# A minibinder against TDP-fucosamine acetyltransferase

The surface this binder covers is a patch of strands and loops on TDP-fucosamine acetyltransferase from Eubacteriales, where hydrophobic side chains lie among charged ones.

The target sequence: MIIQLYRQQDEAFINRTKDPICIIGRIRVRFENGQWSWDEVLDDKITYKQQAPFSVDPDSTIWIAWMDGKPVGHLAVRADWNHYAWIDEIDVLAAYRGQGVGSALMAEAKGWAKDHQLAGLGLESQDTNVPAARFYQRSGFRIGGLNTAFYRHLGKPYQDEYAVFWYADLS

The starting binder, 74 residues long: EIEVQLKFELDNGDVLYAVEYEDEEGNERHALLTVTDPDVEPEDLLEEAEEIIDLTDLTPLEVADVFDEVLARN

Predicted structure:
């Protein structure tokens, strides 16, 4: 596996239609006595969600993960006003999940944050993305926010989802 | 009658459908279908499918695993 910076020739991969998600439930987030916690609430019946396309932002730094001579995942990051490296997207092709690609991309983002003297990494995810929540916790992220209004007026499928904000401080 | 829950074009050009329908005995079924012709009408999907994977008796987690496997191999 090789991780490389995005090049103009990689644009077709970045703009591809992403794999749909099978929603198995949601995470339930609590804030009690100054502490965040969460657990999984699984649905009796799954639903299917098509993902929104990602547009390349000229201010983003993007890495591409390569396996078997082809691009298999990417991560987009930028420096945010509050001194976090903000991850705008991380995605791995379904065929290549569970092979350490996401972890390798996250390691690049952590190195980039250190090189830019940033305090840590931050990102937002939907509460319905249970696999992503598991991945972020394993990657050293902890919940630092919940916004129940964030998607309220975007229509289906987003209108009933909550935004969960995850942070990983560099020590 | 067939209810289409997902229509998604695979990398190989086939179209993946997730559907619910009532079988001849009146039982509700849940299935993944692949078709090679993107112009197939919903009422014809069961006849035109190259592959039908019945999900009806699977748990949500098992459905998610099968779904990911179908995406990975196509």
């Amino acid at each position: 596996m090789i991780i490389q910076l995005y090049r103009q020739q990689d644009e077709a991969f970045i703009n591809r239609t992403k794999d749909p998600i099978c929603i198995i439930g949601r995470i339930r987030v609590r804030f009690e006595n100054g502490q965040w916690s969460w657990d999984e609430v699984l649905d009796d019946k799954i639903t299917y969600k098509q993902q929104a396309p990602f547009s390349v932002d000229p201010d983003s730094t993007i890495w591409i993960a390569w396996m078997d001579g082809k691009p298999v995942g990417h991560l987009a990051v930028r420096a945010d006003w509050n001194h976090y490296a903000w991850i705008d997207e991380i995605d791995v092709l379904a065929a290549y999940r569970g092979q350490g690609v996401g972890s390798a991309l996250m390691a690049e983002a952590k190195g980039w944050a250190k090189d830019h003297q940033l305090a840590g990494l931050g990102l937002e995810s939907q509460d319905t993305n249970v696999p992503a929540a598991r991945f972020y916790q394993r990657s050293g992220f902890r919940i630092g926010g919940l916004n129940t209004a964030f998607y309220r007026h975007l229509g289906k499928p987003y209108q009933d989802e909550y935004a969960v904000f995850w942070y990983a401080d560099l020590s | 009658e067939i209810e289409v829950q997902l229509k998604f074009e695979l990398d190989n050009g086939d179209v993946l459908y997730a559907v619910e329908y009532e079988d001849e005995e009146g039982n509700e079924r849940h299935a993944l279908l692949t078709v090679t012709d993107p112009d197939v009408e919903p009422e014809d999907l069961l006849e035109e499918a190259e592959e039908i994977i019945d999900l009806t008796d699977l748990t949500p987690l098992e459905v998610a695993d099968v779904f990911d496997e179908v995406l990975a191999r196509n």

At the outset, the binder's strands lay against the target's Tyr48 and Pro20, while its second helix ran from Ile46 past Cys22 to Ala94 and Ala95. All structures and binding changes here came from computer prediction, and none was measured.

## The helix end near the target's Pro20

The first design put phenylalanine in place of the binder's Leu55 and tryptophan in place of Leu71. It was flagged for a possible large loss of predicted affinity. Leu55 had only grazed the target's Tyr48, while Leu71 had nestled against Asp19, Pro20 and Ala94. The bulkier pair may have crowded the interface, but the variant could not be placed reliably.

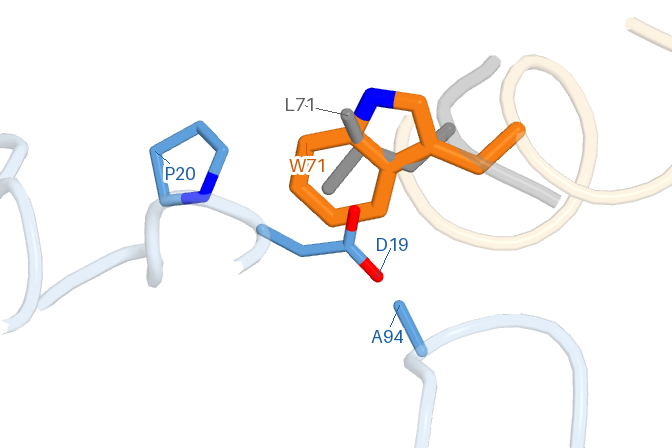
Tryptophan in place of the binder's Leu71, with the old side chain gray, the new one orange, and the target's Asp19, Pro20 and Ala94 blue. Each close-up shows one of several predicted models, with close polar atoms joined by dashes; only those that persist from model to model count as bonds in the text.

Next came serine in place of the binder's Lys7 and tyrosine in place of Leu71. Relative to the running best, still the starting binder, these greatly weakened the predicted association. Position 7 lost its backbone hydrogen bond to the target's Gln50, and the tyrosine kept only Ala94 of leucine's partners. Packing on Ile46 and Cys22 also suffered, suggesting a shifted binder.

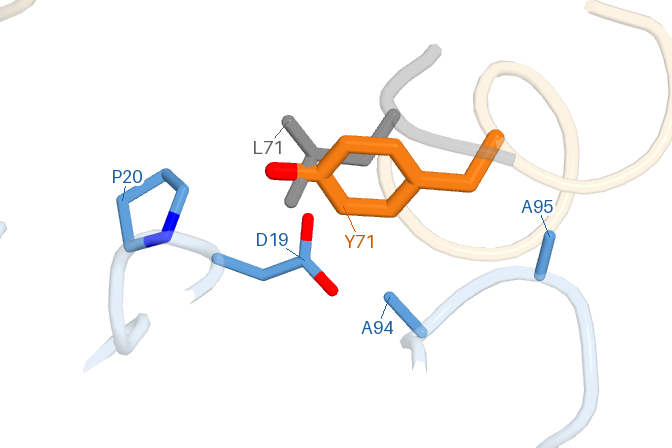
Tyrosine in place of the binder's Leu71, near the target's Asp19, Pro20, Ala94 and Ala95.

With glutamate in place of the binder's Gln5 and phenylalanine in place of Leu71, computed affinity declined. The ring kept leucine's contacts, but the glutamate hardly reached the target's Tyr48, where glutamine had packed. That lost packing could explain the decline as readily as the ring could.

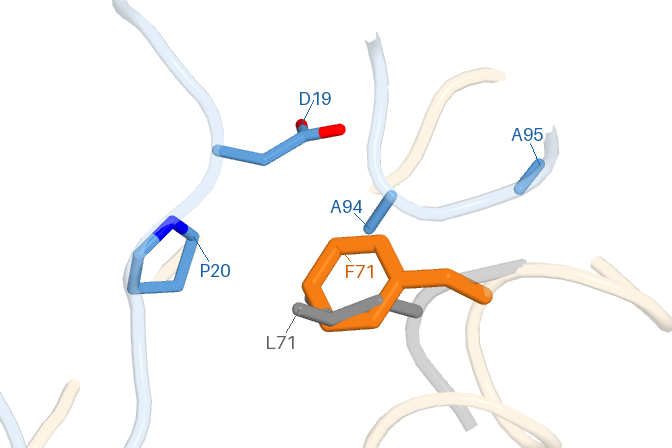
Phenylalanine in place of the binder's Leu71, beside the target's Asp19, Pro20, Ala94 and Ala95.

## The strands over the target's Tyr48

Valine in place of the binder's Phe8, with isoleucine in place of His30, drew a flag for a possible steep drop in predicted affinity. Phe8 had covered the target's Thr17, Lys18 and Pro20, and His30 had packed on Ile46 and Tyr48, hydrogen bonding to the latter. No dependable complex emerged, but valine has less reach, and isoleucine's side chain cannot hydrogen bond.

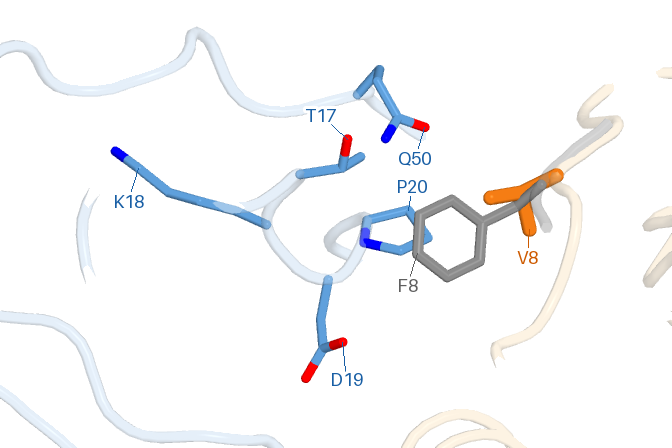
Valine in place of the binder's Phe8, with the target's Thr17 to Pro20 and Gln50.

Proline in place of the binder's Lys7 and leucine in place of Ala18 left the modelled association far weaker than the running best's. The binder's position became uncertain. Proline lacks an amide hydrogen and distorts strands, so it may have disrupted the backbone bond to the target's Gln50. Leucine may also have been too large where alanine had met Tyr48.

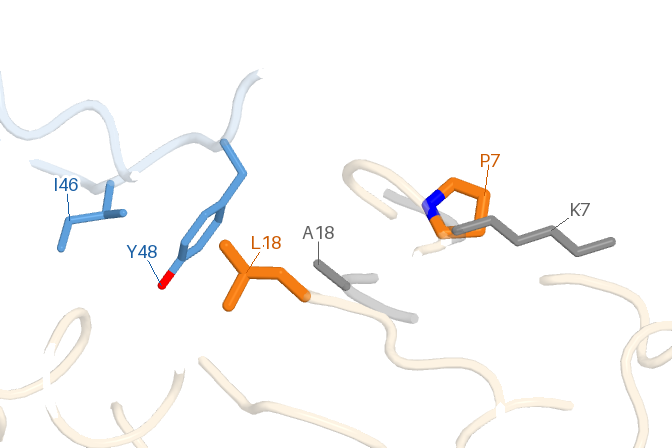
Leucine in place of the binder's Ala18 and proline in place of Lys7, with the target's Ile46 and Tyr48.

In silico, affinity fell with lysine in place of the binder's His30 and leucine in place of Ala72. Leucine still touched the target's Ala95, but lysine kept none of histidine's hold on Ile46 and Tyr48. The salt bridge from the binder's Glu20 to the target's Lys45 also vanished. A flexible, charged chain probably stood in poorly for the compact ring.

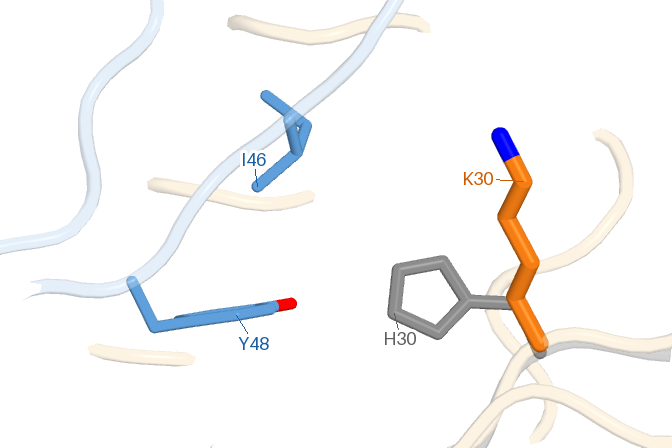
Lysine in place of the binder's His30, by the target's Ile46 and Tyr48.

## The helix and the charged rim

Aspartate in place of the binder's Leu61, with glutamate in place of Asp68, was flagged for a possible gain in predicted affinity. Leu61 had merely brushed the target's Ile24 and Leu42, whereas aspartate formed a salt bridge with Arg134. Glutamate, one carbon longer than Asp68, bridged to the target's Arg97, previously almost out of reach. The binder's Gln5 also gained a hydrogen bond to the target's Ile46 backbone. Either bridge may have helped, and both mutations entered the running best.

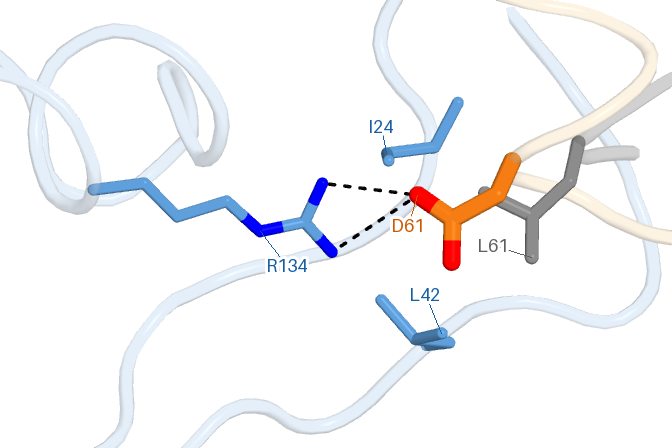
Aspartate in place of the binder's Leu61, with the target's Ile24, Leu42 and Arg134.

Against this new running best, arginine in place of both the binder's Glu20 and Pro60 sharply weakened the predicted association. The charge reversal at position 20 removed the salt bridge to the target's Lys45. Arg60 hydrogen bonded to the backbone of the target's Asp43 and Asp44, but gave up proline's contact with Leu42. The binder's Gln5 and His30 lost their hydrogen bonds too, so the new bonds apparently could not compensate.

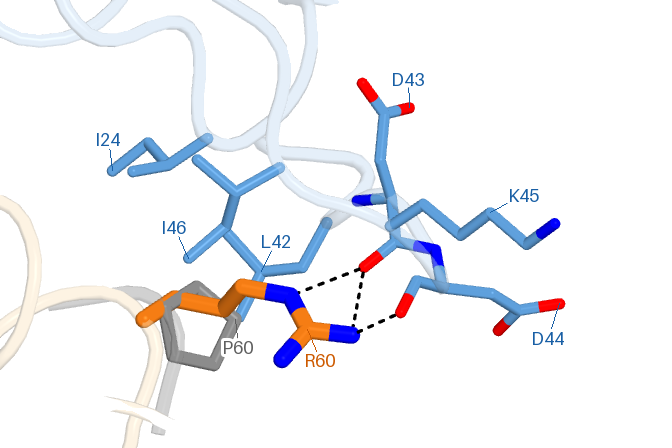
Arginine in place of the binder's Pro60, with the target's Ile24 and Leu42 to Ile46.

With glutamine in place of the binder's Leu32 and leucine in place of Ala64, computed affinity was on par with the running best. Both original residues had scarcely met the target. Glutamine now hydrogen bonded to its Tyr48, and leucine reached Ile24 and Pro131. The binder's Glu68 lost packing on Arg97, but the contacts did not clearly explain the tie, and neither mutation was kept from this design.

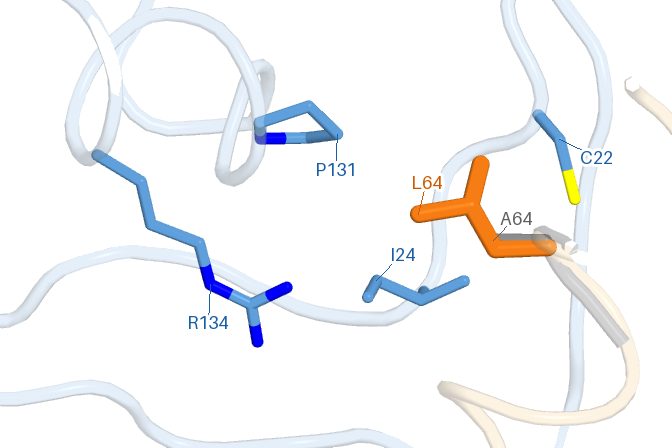
Leucine in place of the binder's Ala64, among the target's Cys22, Ile24, Pro131 and Arg134.

Phenylalanine in place of the binder's Glu20 and asparagine in place of Val63 raised a flag for a possible large loss of modelled affinity. The ring touched the target's Lys45 but could not pair with its charge, although the binder's Glu28 took up that role. Asparagine still met the target's Ile46, probably a poor match for a polar amide, and the binder's Pro60 slipped off Leu42 and Ile46.

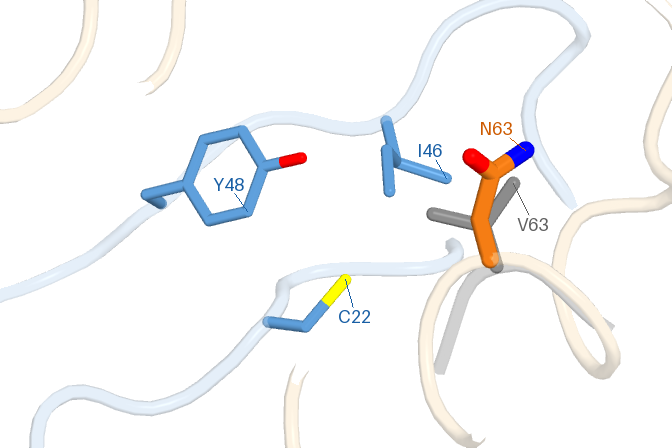
Asparagine in place of the binder's Val63, with the target's Cys22, Ile46 and Tyr48.

## Around the edges of the patch

Arginine in place of the binder's Glu3 and isoleucine in place of Leu71 left the predicted association much as it was, and the running best stood. Position 3 went from grazing the target's Lys45 to no lasting contact. Isoleucine lost Asp19 but held Pro20 and Ala94, suggesting room for either aliphatic shape.

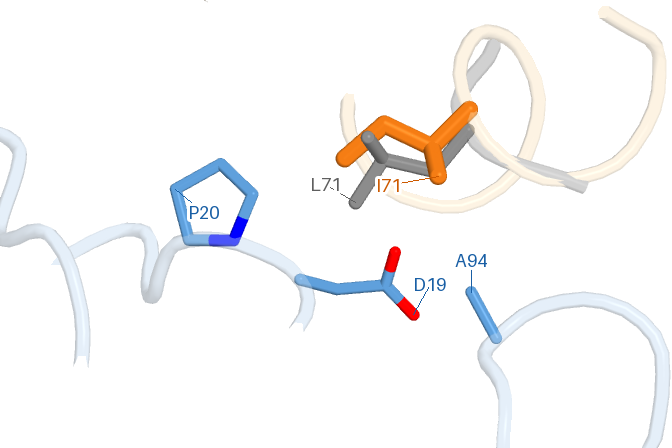
Isoleucine in place of the binder's Leu71, near the target's Asp19, Pro20 and Ala94.

In silico, valine in place of the binder's Pro60 and glutamate in place of Asp61 roughly matched the running best's affinity, and were set aside. Valine kept the target's Ile24 and Ile46, trading Leu42 for Lys45. Glutamate preserved the Arg134 bridge and added packing, but approached the target's Glu40, where repulsion may have offset any benefit.

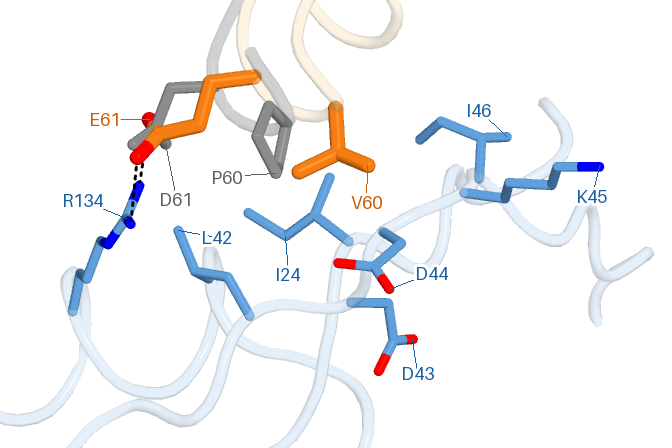
Valine in place of the binder's Pro60 and glutamate in place of Asp61, with the target's Ile24, Leu42 to Ile46 and Arg134.

Aspartate in place of the binder's Leu6, with tryptophan in place of Ala72, was flagged for a possible severe loss of predicted affinity. Leu6 had rested on the target's Pro20, Tyr48 and Gln50, and Ala72 on Ala95. No trustworthy arrangement was found, so buried charge and excess bulk both remained suspects.

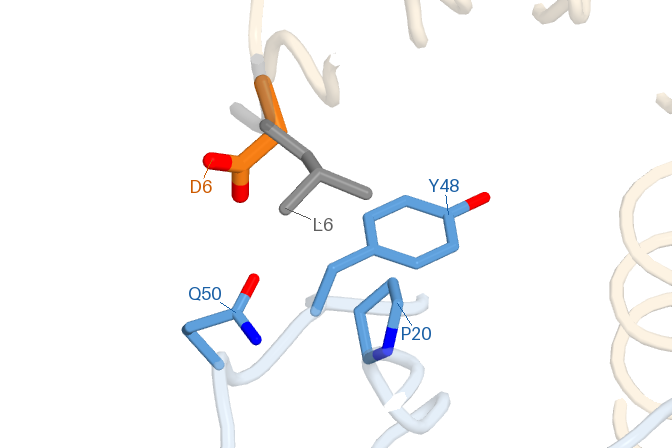
Aspartate in place of the binder's Leu6, with the target's Pro20, Tyr48 and Gln50.

## The helix face over the target's Cys22

Relative to the running best, leucine in place of the binder's Ala64 and alanine in place of Val66 strengthened the predicted association. Leucine again reached the target's Ile24 and Pro131, while position 66 made no persistent target contact with either residue. Since Leu64 had earlier tied alongside Gln32, the companion mutations seemed to matter, in ways the contacts did not explain. Leu64 and Ala66 were carried forward.

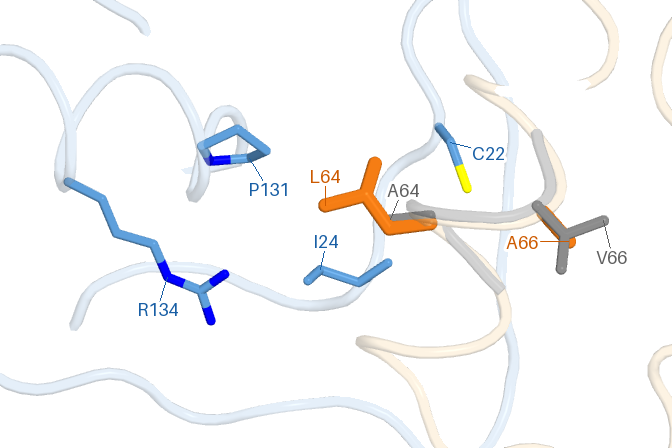
Leucine in place of the binder's Ala64 and alanine in place of Val66, with the target's Cys22, Ile24, Pro131 and Arg134.

With tyrosine in place of both the binder's Phe8 and Phe67, computed affinity stayed level with the running best, which was retained. Tyr8 hydrogen bonded to the target's Asp19 but left Thr17. Tyr67 kept its packing on Pro20, Cys22 and Tyr48 and bonded to Pro20's backbone. The new bonds may only have repaid the cost of stripping water from the hydroxyls.

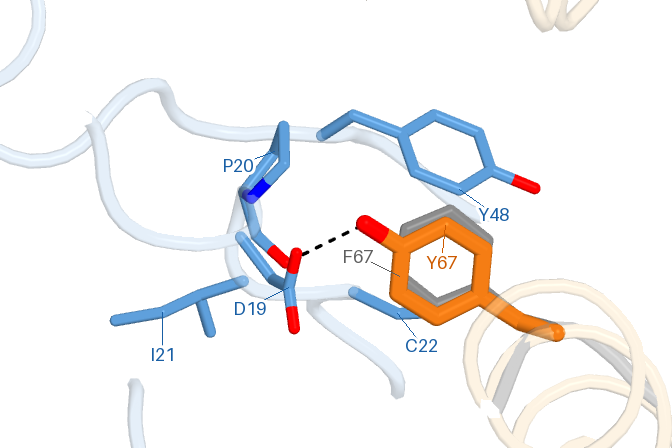
Tyrosine in place of the binder's Phe67, with the target's Asp19 to Cys22 and Tyr48.

## What this target wants

The best design overall carried Asp61, Leu64, Ala66 and Glu68. It was predicted to bind far better than the start, with a confidently modelled interface.

Its sequence: EIEVQLKFELDNGDVLYAVEYEDEEGNERHALLTVTDPDVEPEDLLEEAEEIIDLTDLTPDEVLDAFEEVLARN

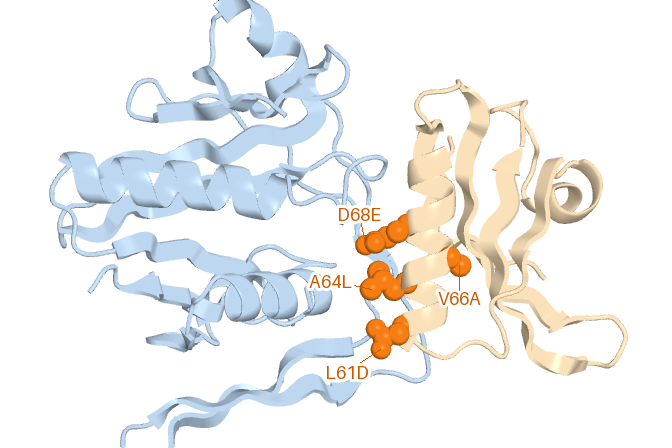
The final complex, with the target pale blue, the binder pale orange, and side chains that differ from the start as orange spheres.

Mutations came in pairs, so lessons about single positions were inferences. The predictions favored a hydrophobic center on the binder: Leu6 and aromatic rings at 8 and 67 over the target's Pro20, Val63 on Ile46, and Leu64 toward Ile24 and Pro131. They also favored small Ala18 and hydrogen-bonding His30 against the target's Tyr48, and an intact backbone bond from position 7 to Gln50. Around this center, they favored acids at binder positions 20, 61 and 68, facing the target's Lys45, Arg134 and Arg97.

Proline or valine suited binder position 60, and leucine or isoleucine suited 71. The predictions argued against designs with aromatics at 71, bulk at 72, proline at 7, loss of the acid at 20, or charged and polar replacements at 6 and 63.